Designing a minibinder against a HicA family toxin

Our target is a HicA family addiction module toxin from a Nitrososphaeria archaeon. The site spans a helix face, neighbouring strands and loops, mixing positive charges with small hydrophobic patches. All structures and binding effects here are predicted by computation, and none is measured.

Target sequence: MSRLPNLSARDVAKRLHKLCFKKERQKGSRLTLGRSTGEKVTLPVHCDRELSRGVMKQVINLLEDRFNYTRPEAIEFLRTGRPLKIDCPLTY

Starting 66-residue binder: GRMYYVPREERDEVKRRFEEFKSPEDFIRWFLEFQGGEEPENVEGFKVKLVVDEDDDDFLWVTIYD

Modelled complex:
Amino acid sequence: MSRLPNLSARDVAKRLHKLCFKKERQKGSRLTLGRSTGEKVTLPVHCDRELSRGVMKQVINLLEDRFNYTRPEAIEFLRTGRPLKIDCPLTY
Amino acid sequence: GRMYYVPREERDEVKRRFEEFKSPEDFIRWFLEFQGGEEPENVEGFKVKLVVDEDDDDFLWVTIYD
């Protein structure tokens, strides 16, 4: 837990783009990113403020649950932006 | 201030509109409707700048601030 990366919503959006997440909508500070396979995440965008630990844990849980990452792998991916292996779905 | 993510397919149009409008308020009203149908707030006195992500030139952010 003490090693969660200090990332902003901008940073996490860039990481999730590598996993083929695209913008679905943004209302005010709430940015929703989605993948054609149904995964979604909503990030609070407040300039370049670092995301709360709670939001970071939600992103990590998504990576574990839907991308089969271990927790260390999810943390390393968020830190570096380098996905382990990804199958980006083609547009329907 | 608020930052709005602009995906690659919308980047060129947003940049074009930014240069086309004479006032920040007019651009902001257009942009909020364009990017998500967001009903415009009072935008008088607000400023806007476009931020290109240096790590990835496909990423554009619209920053609206007072």

On the target, the helix presents Arg10, Ala13, Lys14 and His17, the strands Lys23, Gln26, Lys27, Leu31 and Leu33, and the loops Gly28, Ser29, Val45, His46 and Cys47. Mutations are always in the binder, and each mutant is built from and compared with the best design so far.

1. We begin with Y5H and V52I. Tyr5, in the binder's first strand, makes backbone hydrogen bonds to target Lys23 and Gln26 and rests against Lys23, Leu31 and Leu33; Val52 grazes target Arg10. The result is a predicted loss, with no reliable pose. Polar histidine may cover the leucines poorly.

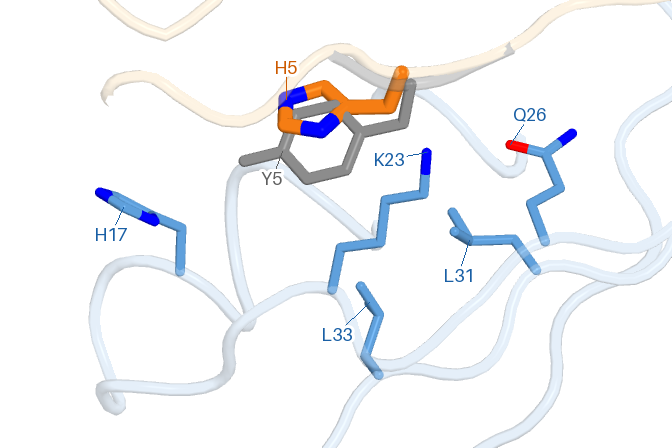
Y5H, laid onto the earlier pose, near target Lys23, Gln26, Leu31 and Leu33, with the old side chain gray, the new orange and target residues blue. The close-ups each come from a single predicted structure, whose polar contacts are dashed; some don't hold up in repeat predictions, and the text doesn't count them.

2. Next come D53E, D55H, F59L and W61V. Both loop aspartates form salt bridges with target Lys14, and Asp53 also with Arg10. In the third strand, Phe59 covers target Lys14 and His17, and Trp61 covers Arg10 and Ala13. The mutant comes out far behind in the prediction and has no dependable pose. Removing a charge and two aromatic rings together probably weakens the grip on the helix.

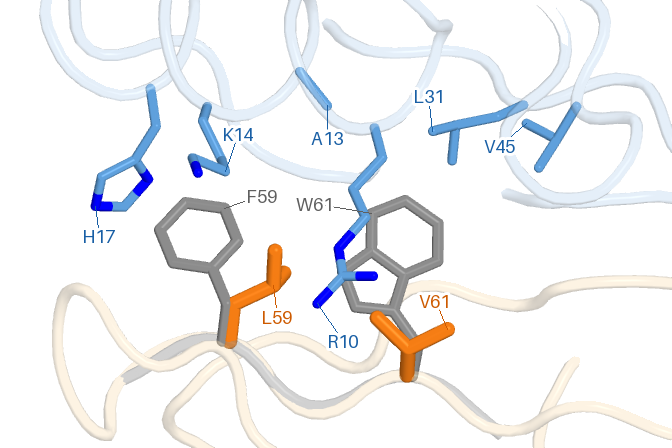
F59L and W61V, laid onto the earlier pose, by target Arg10, Ala13, Lys14 and His17.

3. M3D and W61F alter Met3, which touches target Cys47 and bonds through its backbone to Gln26, and Trp61, over target Arg10 and Ala13. This mutant is inferior by the score, and its placement is uncertain. The smaller ring may fit less snugly, though either mutation could be responsible.

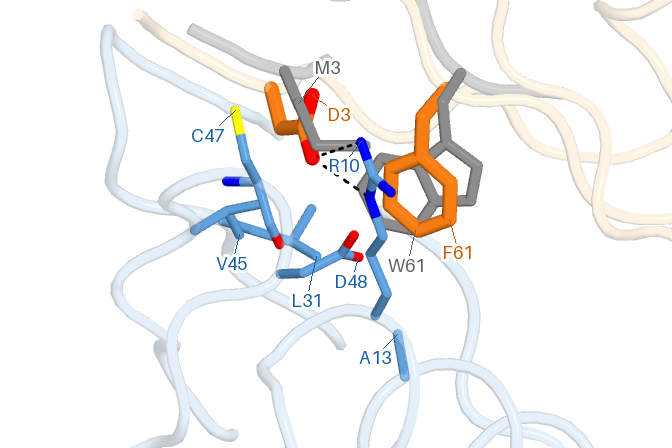
M3D and W61F with target Arg10, Ala13, Val45 and Cys47.

4. Y4W enlarges a ring lying against target Gln26 and Gly28, while V52S replaces a second-strand valine that brushes Arg10. The pair gives a predicted loss and no trustworthy pose. Tryptophan might crowd the site, or serine might weaken the binder's sheet.

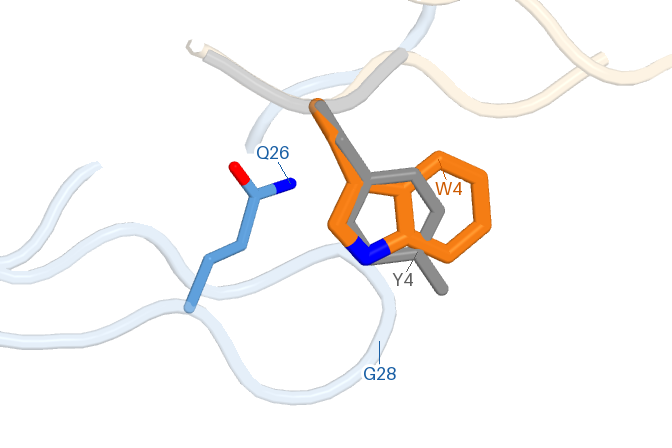
Y4W beside target Gln26 and Gly28.

5. Now take M3D, Y5L and F59L, where the old side chains touch target Cys47, the patch around Leu31, and Lys14 and His17, respectively. The mutant comes out ahead in the prediction, and all three are carried forward. Asp3 forms a salt bridge with target Arg10, hydrogen-bonds to the Cys47 backbone and meets Val45. Leu5 keeps the backbone bonds but loses target Leu33, and Leu59 keeps its predecessor's contacts. Binder Thr63 gains a hydrogen bond to Arg10 as Asp53 loses its bridge there. The new charge pairing plausibly helps, although mutant 3 shows that M3D guarantees nothing.

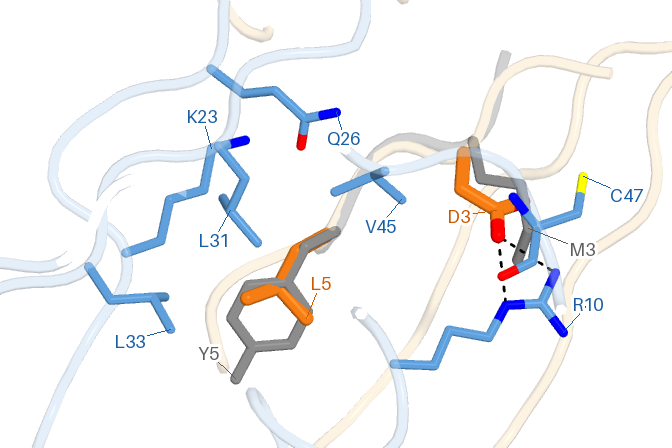
M3D and Y5L among target Arg10, Lys23, Gln26, Leu31 and Cys47.

6. Of R11I, V52Y, E54P and T63S, only the last replaces a residue with a steady contact, Thr63's hydrogen bond to target Arg10. The prediction is essentially unchanged, so none is kept. Ser63 only skims Arg10, and Asp3 loses its bond to the Cys47 backbone, suggesting that both bonds are dispensable.

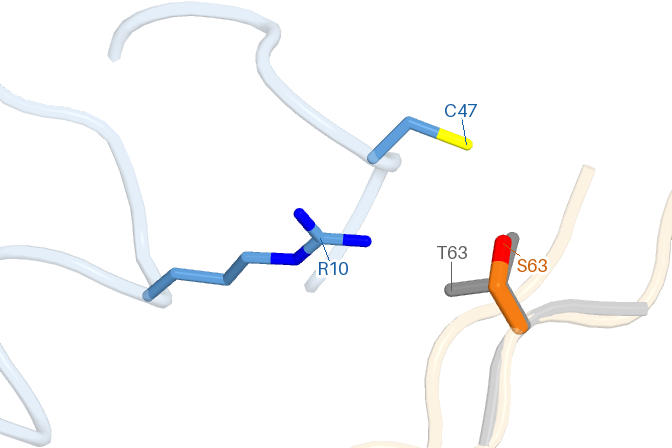
T63S near target Arg10 and Cys47.

7. E33R, in the binder's second helix, and G37E, in the following loop, change residues with no lasting target contact. The mutant is level by the score and is set aside. Glu37 reaches target Lys27 and the Gly28 backbone, but binder Asp3, Tyr4 and Gln35 each lose a contact, perhaps cancelling the benefit.

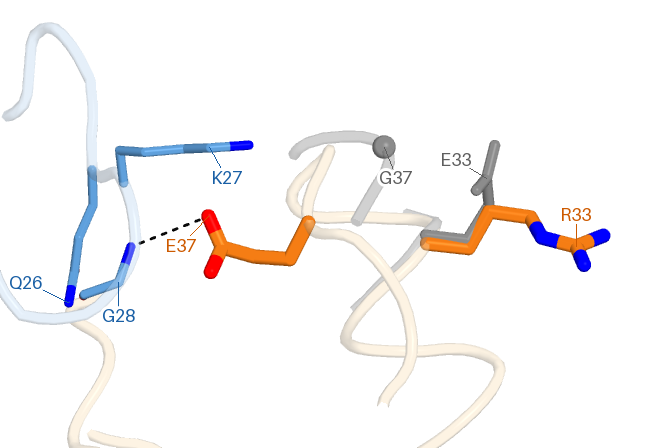
G37E and E33R, with the old binder laid onto the new pose, by target Gln26, Lys27 and Gly28.

8. R2K and E38K replace Arg2, which just brushes target Cys47, and Glu38, which leans on target Lys27 and bonds to the Gly28 backbone. A large predicted loss follows. Lys2 stays marginal, Lys38 has no steady contact, and binder Tyr4 and Gln35 each lose one. Repulsion between Lys38 and the target's Lys27 is a likely contributor.

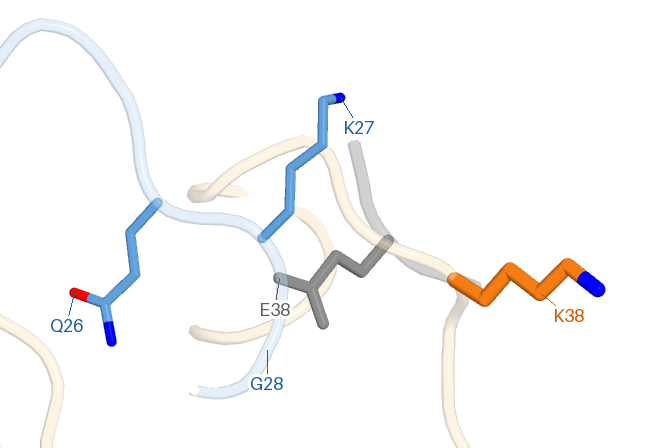
E38K near target Gln26, Lys27 and Gly28.

9. Consider F46L, L59M and T63A. Binder Phe46 has no steady target contact, Leu59 covers Lys14 and His17, and Thr63 bonds to Arg10. The prediction is about even, and we keep the best design so far. Met59 adds target Ala13, while Ala63 gives up the hydrogen bond. Position 59 appears to accept more than one hydrophobic shape.

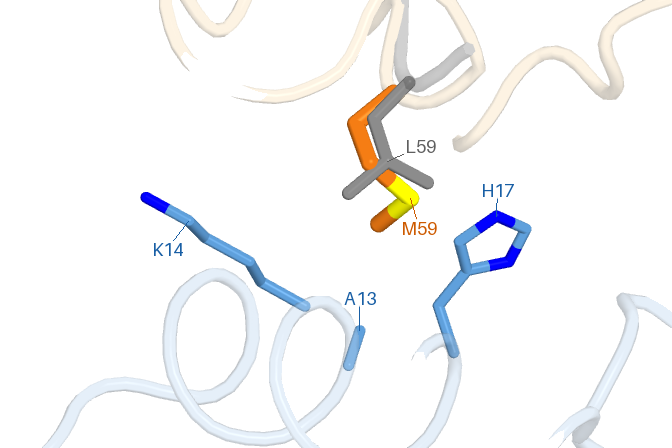
L59M against target Ala13, Lys14 and His17.

10. R2G, D3E and L5Q all sit in the first strand, where Arg2 grazes target Cys47, Asp3 pairs with Arg10, and Leu5 covers Lys23 and Leu31. By the score this mutant is greatly inferior, and no convincing pose emerges. Glycine may loosen the strand, glutamate overreach, or glutamine suit the hydrophobic patch poorly.

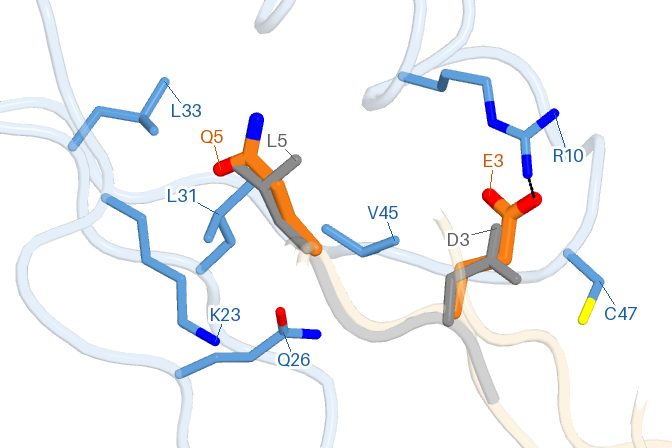
D3E and L5Q with target Arg10, Lys23, Leu31 and Cys47.

11. Here R2I and P7S join E33R and G37E. Arg2 skims target Cys47, Pro7 rests on Lys23, and the other two have no steady contact. We get a predicted gain and carry all four forward. Ile2 settles on target Gly28 and Ser29, Glu37 meets Lys27 and Gly28, and Ser7 scarcely reaches Lys23. Binder Gly1 and Asp3 gain backbone-to-backbone hydrogen bonds with target Cys47 and Val45, though some nearby contacts go. Since E33R and G37E were neutral as a pair, R2I or P7S probably matters; isoleucine's preference for strands could steady the new pairing.

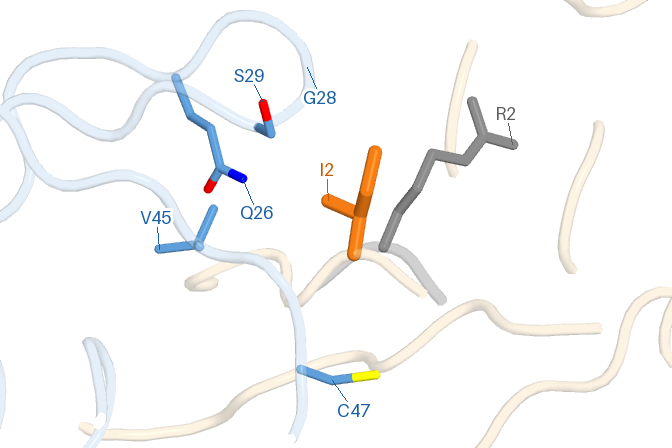
R2I with target Gly28, Ser29, Val45 and Cys47.

12. D3F, D53K and L59V replace the salt-bridge partners of target Arg10 and Lys14, and the leucine over Lys14 and His17. The mutant falls far behind in the prediction, without a credible pose. Losing both acids and placing lysine by a positive helix probably spoils the charge match.

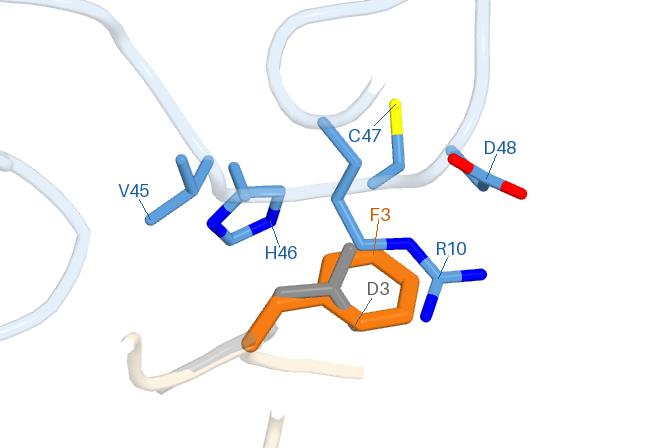
D3F near target Arg10, Val45, His46 and Cys47.

13. L5F and D58T change the leucine on target Lys23 and Leu31 and a loop aspartate against His17. The outcome is a predicted loss. Phe5 retains the same contacts, but Thr58 hardly reaches His17, and binder Asp56 loses its hydrogen bond to it. The weakened loop contact may be the cause, though the two mutations are not separated.

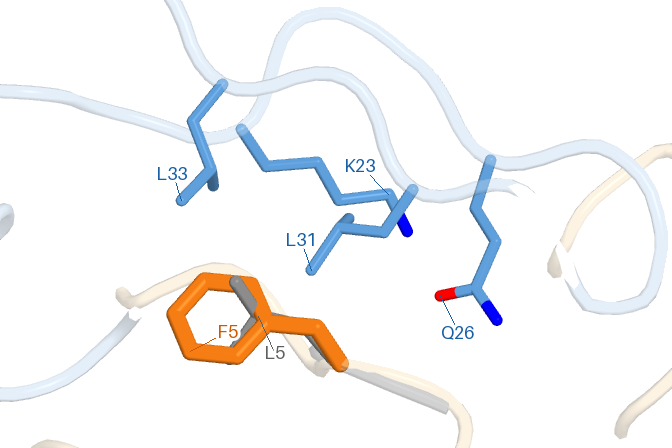
L5F among target Lys23, Gln26, Leu31 and Leu33.

14. E10Q alters a residue in the binder's first helix with no steady contact, and V51I a second-strand valine against target Arg10. This mutant is superior by the score, and both mutations are kept. Gln10 remains off the interface and Ile51 only grazes Arg10, so the contacts do not explain the gain.

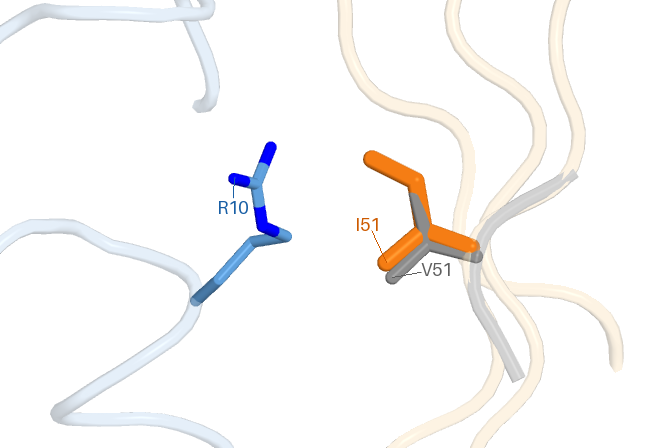
V51I beside target Arg10.

15. E54P and T63S return, with loop Glu54 lacking a steady contact and Thr63 now against target Cys47. There is no appreciable predicted change, and neither is adopted. Ser63 largely leaves Cys47 while binder Trp61 picks up Val45, possibly an even trade.

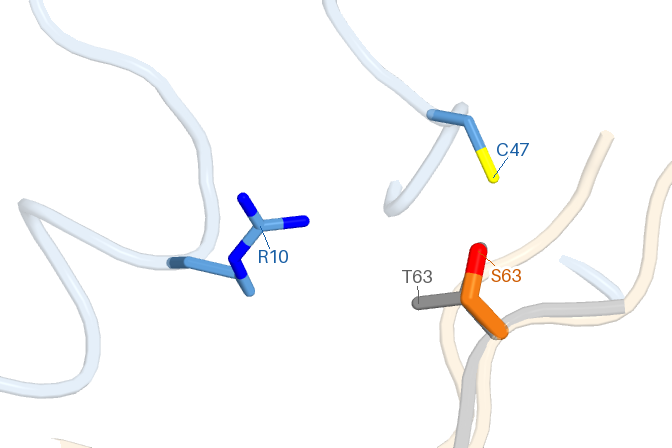
T63S with target Arg10 and Cys47.

16. S7Q, E37L and D53Q affect three loops: Ser7 brushes target Lys23, Glu37 engages Lys27 and Gly28, and Asp53 pairs with Lys14. The prediction puts this mutant behind. Gln7 lies against Lys23, and Gln53 touches Lys14 and bonds to the Arg10 backbone, but the salt bridge is gone and Leu37 merely skims Gln26. Neutral contacts seem a poor exchange for acids near lysines.

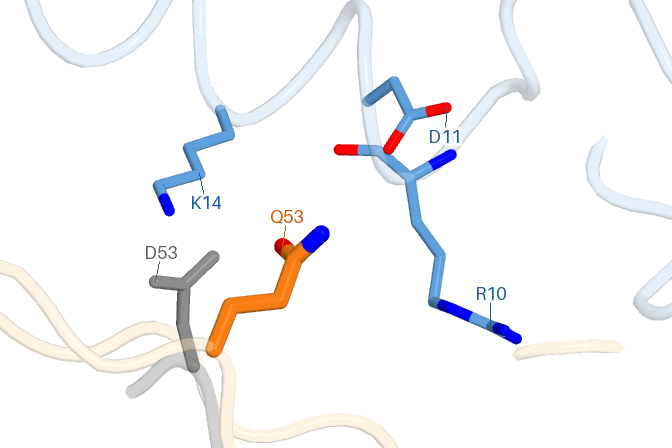
D53Q near target Arg10, Asp11 and Lys14.

17. I2R, D3I and W61F replace Ile2 on target Gly28 and Ser29, Asp3 paired with Arg10, and Trp61 over Arg10, Ala13 and Leu31. The predicted loss is large, and the pose unresolved. Arg10 would lose its charge partner and some aromatic cover, a plausible cause that these combined mutations cannot confirm.

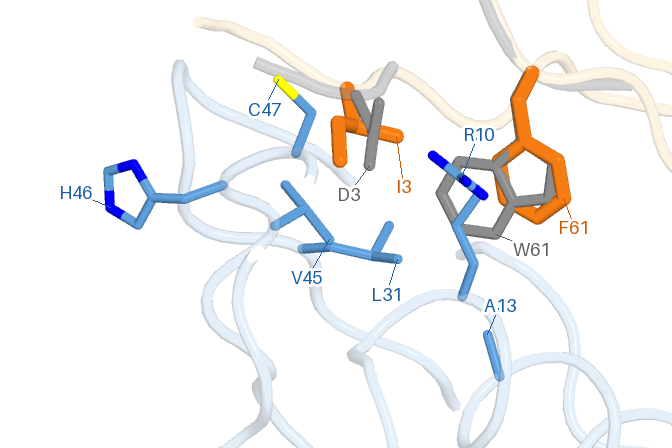
D3I and W61F, laid onto the earlier pose, by target Arg10, Ala13, Leu31 and Cys47.

The best design overall is mutant 14, carrying R2I, M3D, Y5L, P7S, E10Q, E33R, G37E, V51I and F59L. It is far superior to the start by the score, with a confidently modelled interface.

Final sequence: GIDYLVSREQRDEVKRRFEEFKSPEDFIRWFLRFQGEEEPENVEGFKVKLIVDEDDDDLLWVTIYD

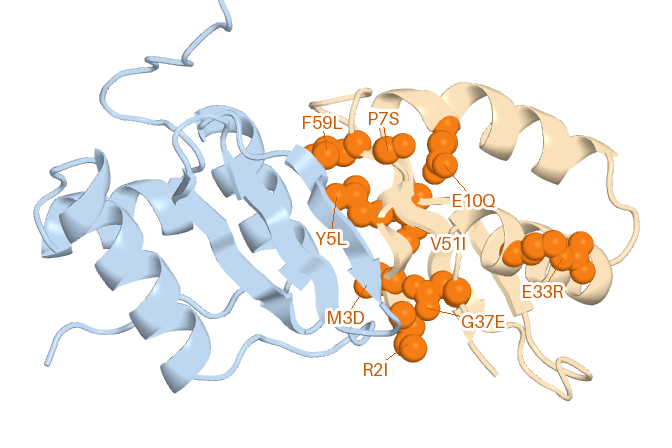
The final complex, target pale blue and binder pale orange, with side chains that differ from the start as orange spheres.

So what does this target want? Mutations always came in groups, so single preferences remain inferences. The predictions favor a first strand that makes backbone hydrogen bonds to target Lys23, Gln26, Val45 and Cys47, with isoleucine at binder position 2, aspartate at 3 facing target Arg10, and leucine at 5 over Leu31. They favor acidic loops, with binder Glu37 near Lys27, Asp53 and Asp55 at Lys14, and Asp56 and Asp58 by His17. Against the target helix, they favor leucine or methionine at binder position 59 and tryptophan at 61, while position 63 is forgiving.

The changes to avoid are those seen in predicted losses: lysine at binder positions 38 or 53, removing the interface acids, histidine or glutamine at 5, and shrinking Trp61.